# Designing a minibinder against a Bacillales helicase domain

A tryptophan in a loop near the N-terminus is the landmark of this site on a DNA/RNA helicase domain-containing protein from Bacillales. Beside it lies a helical surface of mixed hydrophobic and basic residues. The binder has 86 residues and four helices. Nothing here has been made or assayed, so every structure and binding effect is a prediction.

Target: MEETGNFNGWDKQAFEFKVLDTPQEVYVKVKEKNDEGYNARMLAGYAWDWTSQKQGNGNGEINDVKIPEHHFSMPWNARSLSTTWAIKADGINQIGCVHTSQGLEFDYVGIIIGNDLTYDNASGYLYADYSEYKDKMGKRGLKNDNEQLTELVKNVYKTLLSRGMKGCYVYCRDKKLEAYLKERLALVSGS

Starting binder: SSVERKEKIKELKREMKRFLTRSNTNYSDDEVVDFLSDIIKVLNDADDEDDREFLQRAMTRFMEIIADFSDVDPEVVLRRLKRRFR

Predicted structure:
């Protein structure tokens, strides 16, 4: 009763949140959950040009998400799977976007955060990079308003993270952001 | 009653969704502490394992997402919660 009858009954490990060092580790974790029978998918924000929107056959042959420092690439938002991505077996090999995942909930999500969001050690704030944020319509009018752009990009990732009901696995392309997220998670688990 | 508890959990699910999908990340410490307090009160009264699992995950999930993408200080929130439920 003492351990479960009030605040001491909180199992902080009930939700699995991990920041991983490589995009392959995120993929491996998501695939493991998917193979175990959980609903698990990879997601990314608007940090890469959507080249496959207008090129190729739309069958996931073009790898929009590219992380050359890890020799990692995957298609993003492939047209052939757009309405069935969450339920088809091949969906595990496609990275979804905010729109594709809209209204959906998964057991686990793997999130790839590109260079659109960084952490500035000097100021102690999250900071969006206008040139790295690739949603041209969504960033219209924000070239000189970094505060509003930063809120927009933070909301994208908050929304993507909210799709995971049992856990999230995160890779950050920006290593300062990685360190920041690890520190924030340690405060929740360690207090 | 069990019916009242299930309805309260449905309300918490809707409120969680509203928090996580709102258009900005300017959360106040007060609103975070108040929402987590509501979850803890229902968790302390829960006797259904599925309800307890949901509430446990909701607490951690909410706090982890807020800690990552807002100015809320998780140490402050946790200290305030500990004082309320000592």
């Amino acid at each position: 009763m003492e351990e479960t009858g009030n605040f001491n009954g909180w199992d902080k490990q009930a939700f699995e949140f991990k920041v991983l060092d490589t995009p392959q580790e995120v993929y491996v974790k998501v695939k493991e959950k998917n193979d175990e029978g959980y609903n698990a998918r990879m997601l990314a924000g608007y940090a890469w040009d959507w080249t496959s929107q207008k090129q190729g056959n739309g069958n996931g042959e073009i790898n929009d998400v590219k992380i050359p420092e890890h020799h990692f690439s995957m298609p993003w938002n492939a047209r052939s799977l757009s309405t069935t991505w969450a339920i088809k077996a091949d969906g595990i090999n496609q990275i979804g976007c905010v729109h594709t995942s809209q209204g959906l909930e998964f057991d686990y999500v793997g999130i790839i955060i590109g260079n659109d969001l960084t952490y500035d050690n000097a100021s102690g704030y999250l900071y969006a990079d206008y040139s790295e944020y690739k949603d041209k319509m969504g960033k219209r009018g924000l070239k000189n308003d970094n505060e509003q752009l930063t809120e927009l990009v933070k909301n994208v990732y908050k929304t993507l993270l909210s799709r995971g009901m049992k856990g999230c696995y995160v890779y950050c392309r920006d290593k300062k952001l990685e360190a920041y997220l690890k520190e924030r998670l340690a405060l929740v688990s360690g207090s | 009653s069990s019916v009242e508890r299930k309805e309260k959990i449905k309300e918490l699910k809707r409120e969680m969704k509203r928090f996580l999908t709102r258009s900005n990340t300017n959360y106040s410490d007060d609103e975070v502490v108040d929402f987590l307090s509501d979850i803890i009160k229902v968790l302390n009264d829960a006797d259904d394992e599925d309800d307890r699992e949901f509430l446990q995950r909701a607490m951690t999930r909410f706090m982890e997402i807020i800690a990552d993408f807002s100015d809320v200080d998780p140490e402050v929130v946790l200290r305030r919660l500990k004082r309320r439920f000592r």

Each step makes one or more swaps in the binder and is compared with the parent sequence, the best design up to that point.

## Helices 2 and 3 and their neighbours

The first step combines N24→Q in the loop after helix 1 with R61→W and F69→D in helix 3, and heavily underperforms in silico. In the parent sequence, N24 only grazes the target. R61 hydrogen-bonds to the backbone of target S162 and G164, while F69 rests against target L117, Y157 and L161. The variant has no reliable pose. Losing arginine's hydrogen bonds or putting a charge in a hydrophobic patch could each be costly, but the effects cannot be separated.

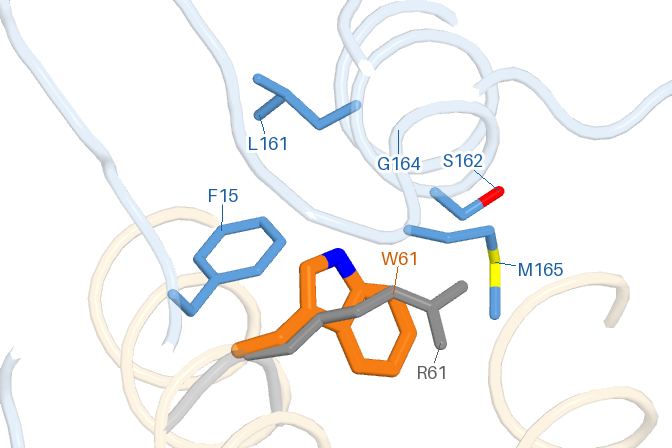
R61→W overlaid on the earlier pose near target F15, S162, G164 and M165, with the old side chain gray, the new one orange and target residues blue. These views use one predicted model apiece and draw its polar contacts as dashes; the text goes by what most predictions agree on, which may be fewer bonds.

With Q56→S in helix 3, the modelled interaction gets much stronger. Serine keeps glutamine's hydrogen bonds to the backbone of target G9 and D11, and its packing against W10 and D11. Binder L43 now reaches target G9 and W10, although binder L78 loses W10. The shorter side chain probably lets this target loop settle closer to helix 2. S56 is carried forward.

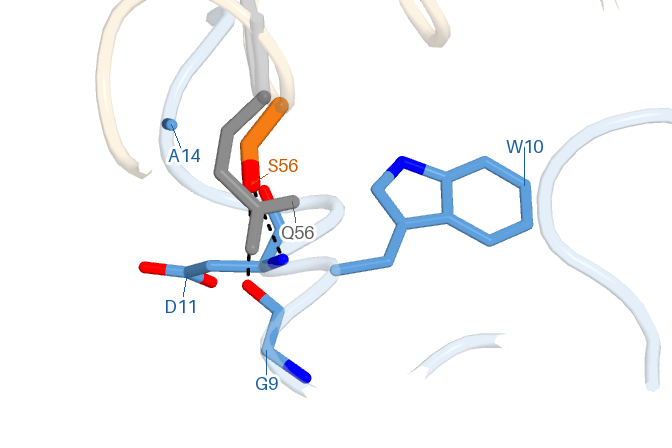
Q56→S beside target G9, W10 and D11.

L43→N, in helix 2, underperforms by a wide margin in silico. Leucine lies against target G9 and W10, whereas asparagine finds no lasting contact, and binder S56 loses its hydrogen bonds to the loop. A polar amide seems a poor substitute for a hydrophobic surface beside the indole ring.

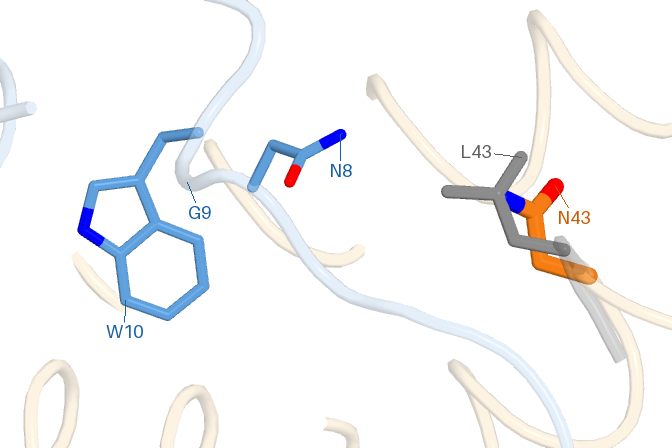
L43→N near target N8, G9 and W10.

## Around target K158

The loop swap R22→G makes the modelled interaction weaker. Both residues hydrogen-bond to target K158 through their backbone, so that link survives. Nearby contacts shuffle, however: binder L20 and T25 lose contacts with K158, while F19 and N24 gain them. Glycine's flexibility may loosen the loop.

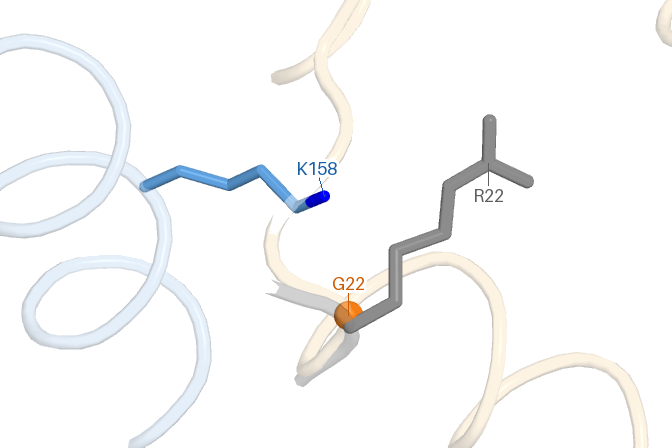
R22→G next to target K158.

Next comes F69→M in helix 3, and the modelled interaction is far weaker. The phenyl ring sits among target L117, K154, Y157, K158 and L161, while the methionine variant cannot be placed with confidence. In this parent sequence, a flexible hydrophobic chain apparently cannot stand in for the ring.

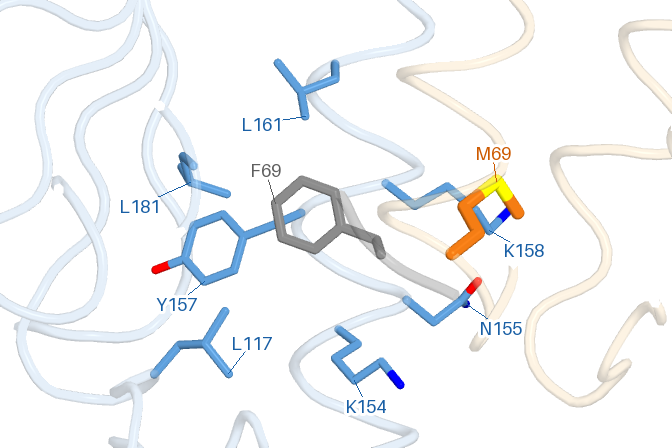
F69→M overlaid on the earlier pose among target L117, Y157, K158 and L161.

## The target loop from G9 to F15

S56→N underperforms the parent sequence in silico. Asparagine still touches target W10 and hydrogen-bonds to the D11 backbone, but the bond to G9 goes, as does binder L43's packing against G9 and W10. As with glutamine, a larger side chain seems to keep the loop away from helix 2.

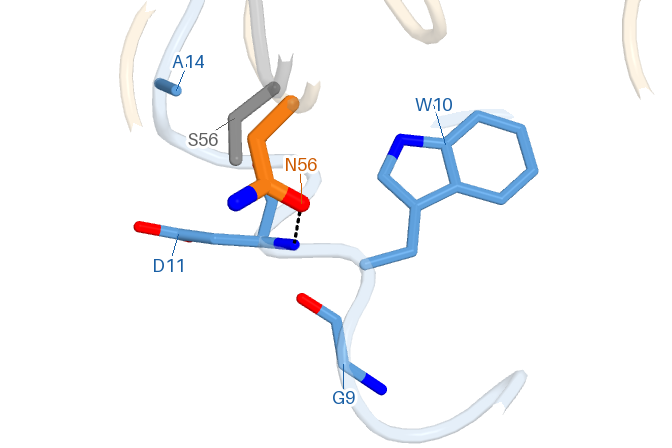
S56→N beside target G9, W10 and D11.

At the same position, S56→D leaves the modelled interaction much weaker. Serine's bonds to the target loop give way to an uncertain pose. Aspartate is about the size of asparagine, so charge is the likely extra problem: it would sit beside target D11, and it cannot donate a hydrogen bond to a backbone carbonyl.

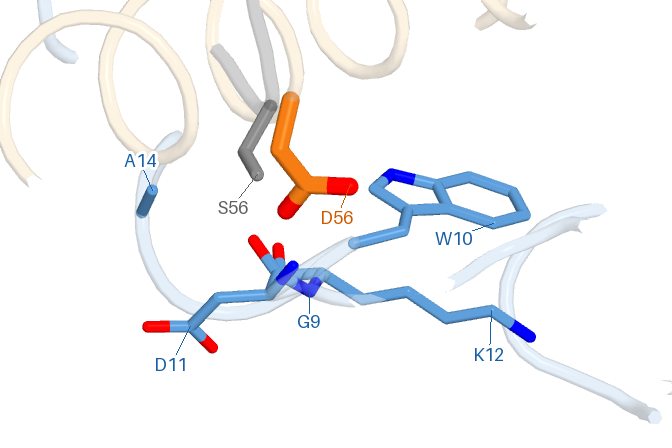
S56→D overlaid on the earlier pose near target G9, W10 and D11.

One helical turn along, T60→D also underperforms badly in silico. Threonine hydrogen-bonds to target W10 and leans on F15. Aspartate keeps the F15 packing and bonds to its backbone, but gives up W10. Between these aromatic residues, a small neutral side chain probably fits better than a carboxylate that must shed its water.

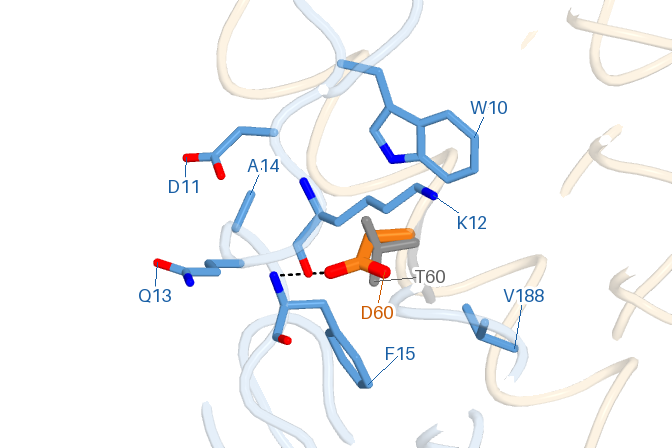
T60→D among target W10, K12 and F15.

## The target helix from N155 to S162

After the loop swap S23→Q, the modelled interaction weakens sharply. Serine hydrogen-bonds to target N155 through its backbone, and the variant has no dependable pose. Glutamine could make the same backbone bond, so the contacts do not explain the loss.

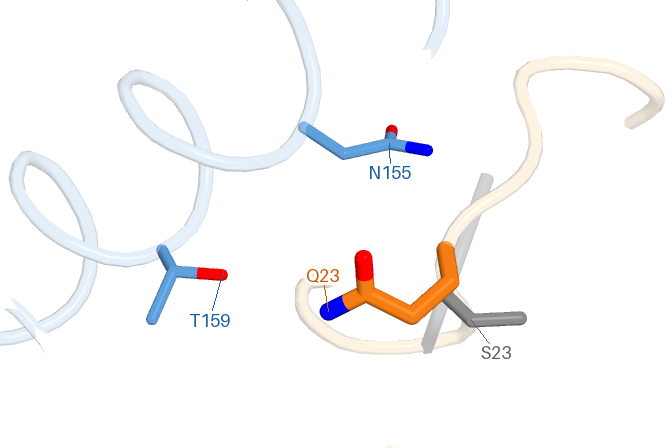
S23→Q near target N155 and T159.

The following step joins I65→M in helix 3, L81→I in helix 4 and R86→Q at the C-terminus, and strongly underperforms in silico. In the parent sequence, I65 touches target K158 and L161, L81 touches target F7, and the R86 backbone bonds to target N6. No convincing complex emerges. Changes in hydrophobic shape may matter, but no single swap can be blamed.

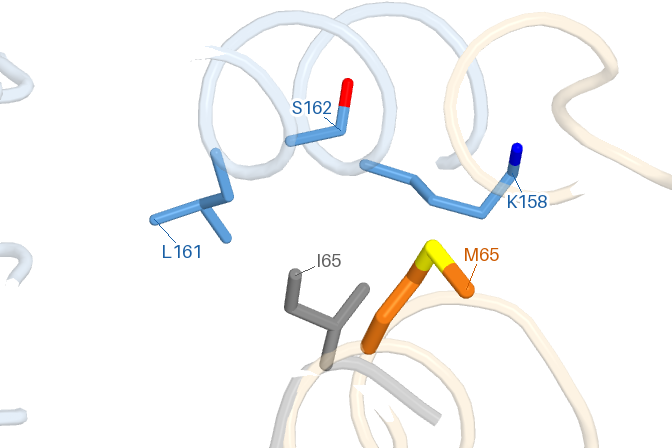
I65→M overlaid on the earlier pose near target K158, L161 and S162.

F69→A gives a far weaker modelled interaction, again without a trustworthy pose. A methyl group cannot span the ring's contacts with target L117, Y157 and L161, and presumably leaves a cavity.

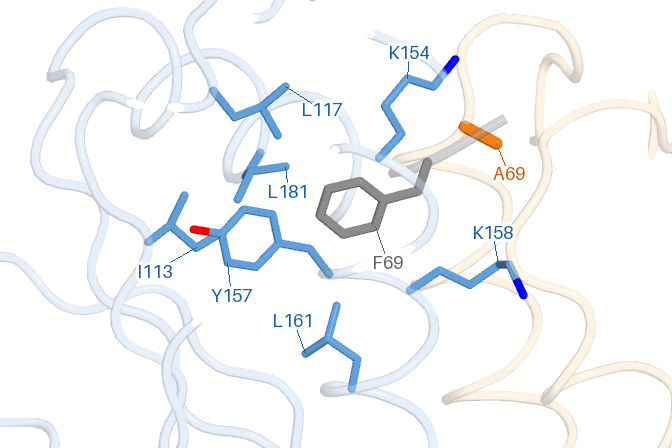
F69→A overlaid on the earlier pose among target L117, Y157, K158 and L161.

In helix 1, F19→A underperforms severely in silico. Phenylalanine only brushes target K158, yet the variant has no well-defined pose. Direct contacts cannot account for this; the ring may instead support the binder's own fold.

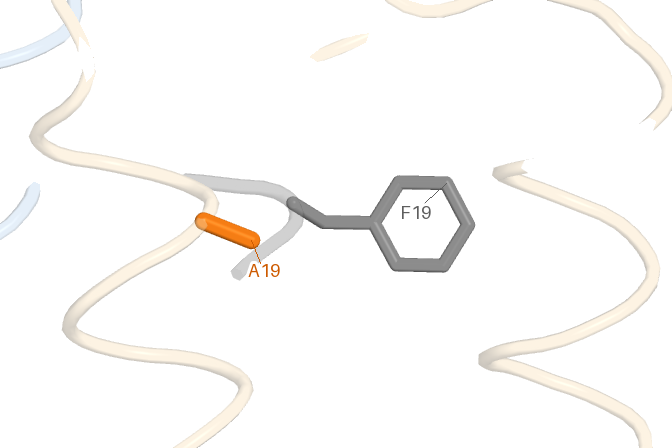
F19→A, with no target residue near enough to be drawn.

## The target's C-terminal helix and the site's edges

D68→V, late in helix 3, makes the modelled interaction stronger. Aspartate touches only target L181, whereas valine reaches F17, L181 and L185. Binder F69 also picks up target L126. Replacing a charge with a branched hydrocarbon plausibly suits this oily patch, and V68 joins the parent sequence.

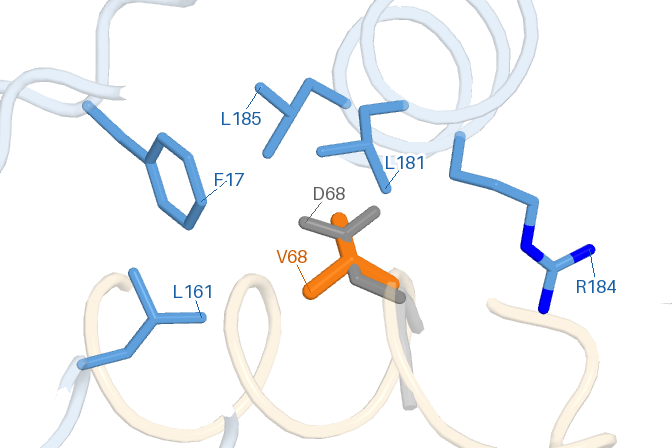
D68→V among target F17, L181 and L185.

Back in the loop, S23→P leaves the modelled interaction essentially unchanged. In the current parent sequence serine barely meets target N155, and proline does the same. The loop evidently accommodates proline's ring, but serine stays.

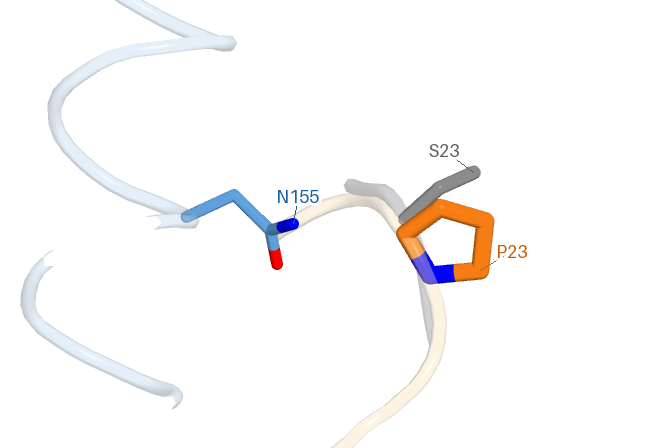
S23→P beside target N155.

L78→Y in helix 4 performs about level with the parent sequence in silico. Tyrosine keeps leucine's contacts with target W10 and S191, adds K12 and V188, and hydrogen-bonds to the V188 backbone. Meanwhile, binder R57 loses its bond to target A14, and binder K82 its salt bridge to target E2. Gains and losses may cancel, and leucine is retained.

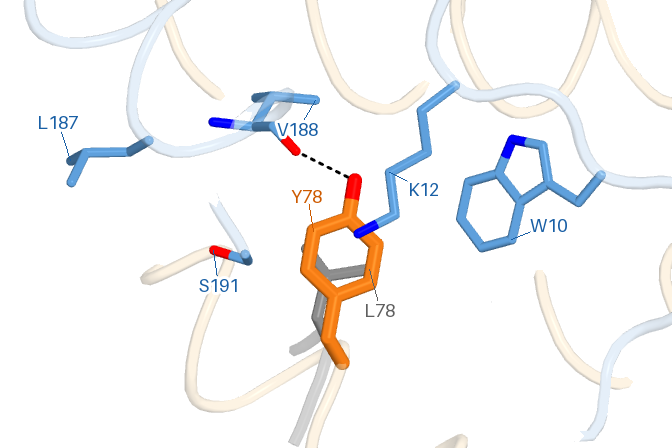
L78→Y near target W10, K12, V188 and S191.

Together, M63→L and F69→M in helix 3 and E75→R in helix 4 outperform the parent sequence in silico. L63 adds target W10 to the existing V188 contact. M69 holds target K154, Y157, K158 and L161 but lets go of L117 and L126. R75 touches target L187, as glutamate does.

F69→M is very costly alone in the earlier background, so its effect seems to depend on context, perhaps the adjacent V68 or the accompanying swaps. None of the three can be credited individually, and all are carried forward.

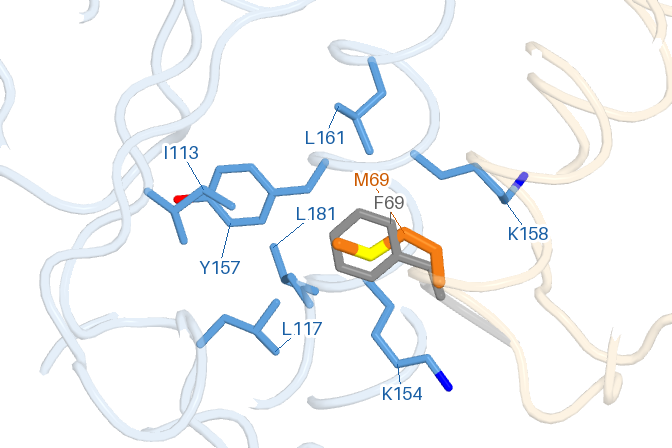
F69→M among target L117, K154, Y157, K158 and L161.

M59→A and A67→S in helix 3, with R75→K in helix 4, make no clear difference to the modelled interaction. A59 still touches target W10, S67 keeps the backbone bond to target R184, and K75 still meets target L187. These contacts appear to tolerate the side-chain changes, at least in combination. The swaps are not kept.

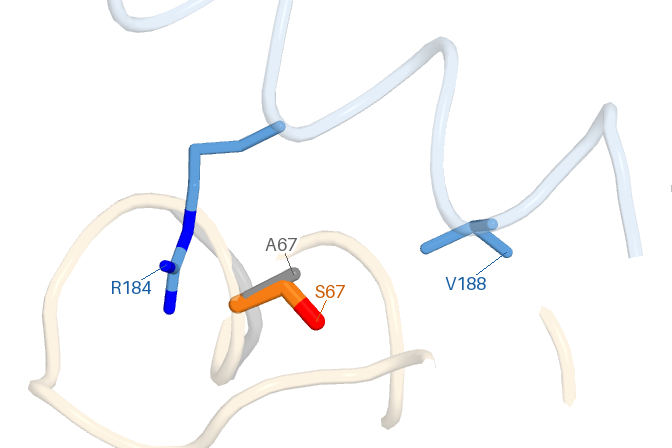
A67→S near target R184 and V188.

## What this target wants from a binder

The best design carries Q56→S, M63→L, D68→V, F69→M and E75→R, and far outperforms the starting binder in silico, with a confidently predicted interface.

Final binder: SSVERKEKIKELKREMKRFLTRSNTNYSDDEVVDFLSDIIKVLNDADDEDDREFLSRAMTRFLEIIAVMSDVDPRVVLRRLKRRFR

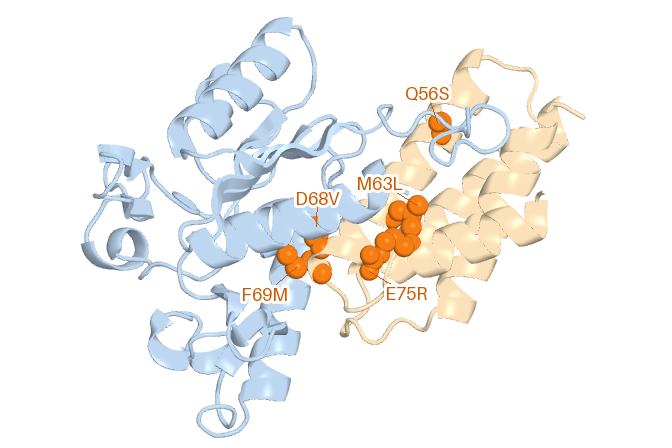
The final complex, with the target pale blue, the binder pale orange and side chains that differ from the start as orange spheres.

Around target W10, the predictions favor hydrophobic leucine at binder position 43 and small, neutral, polar residues at 56 and 60, namely serine and threonine. Binder L63 also meets the indole, and R61 bonds to the backbone of target S162 and G164, though neither is tested alone.

On the helical surface, they favor valine at binder position 68 against target F17, L181 and L185, and a large hydrophobic residue at 69 against Y157 and L161. Phenylalanine serves there, while methionine succeeds only alongside other swaps. The binder loop after helix 1 holds target N155 and K158 largely through its backbone.

The models argue against aspartate at binder positions 56, 60 and 68, amide side chains at 23, 43 and 56, glycine at 22, and alanine at 19 or 69. Extra contacts alone, as with tyrosine at 78, do not ensure stronger predicted binding.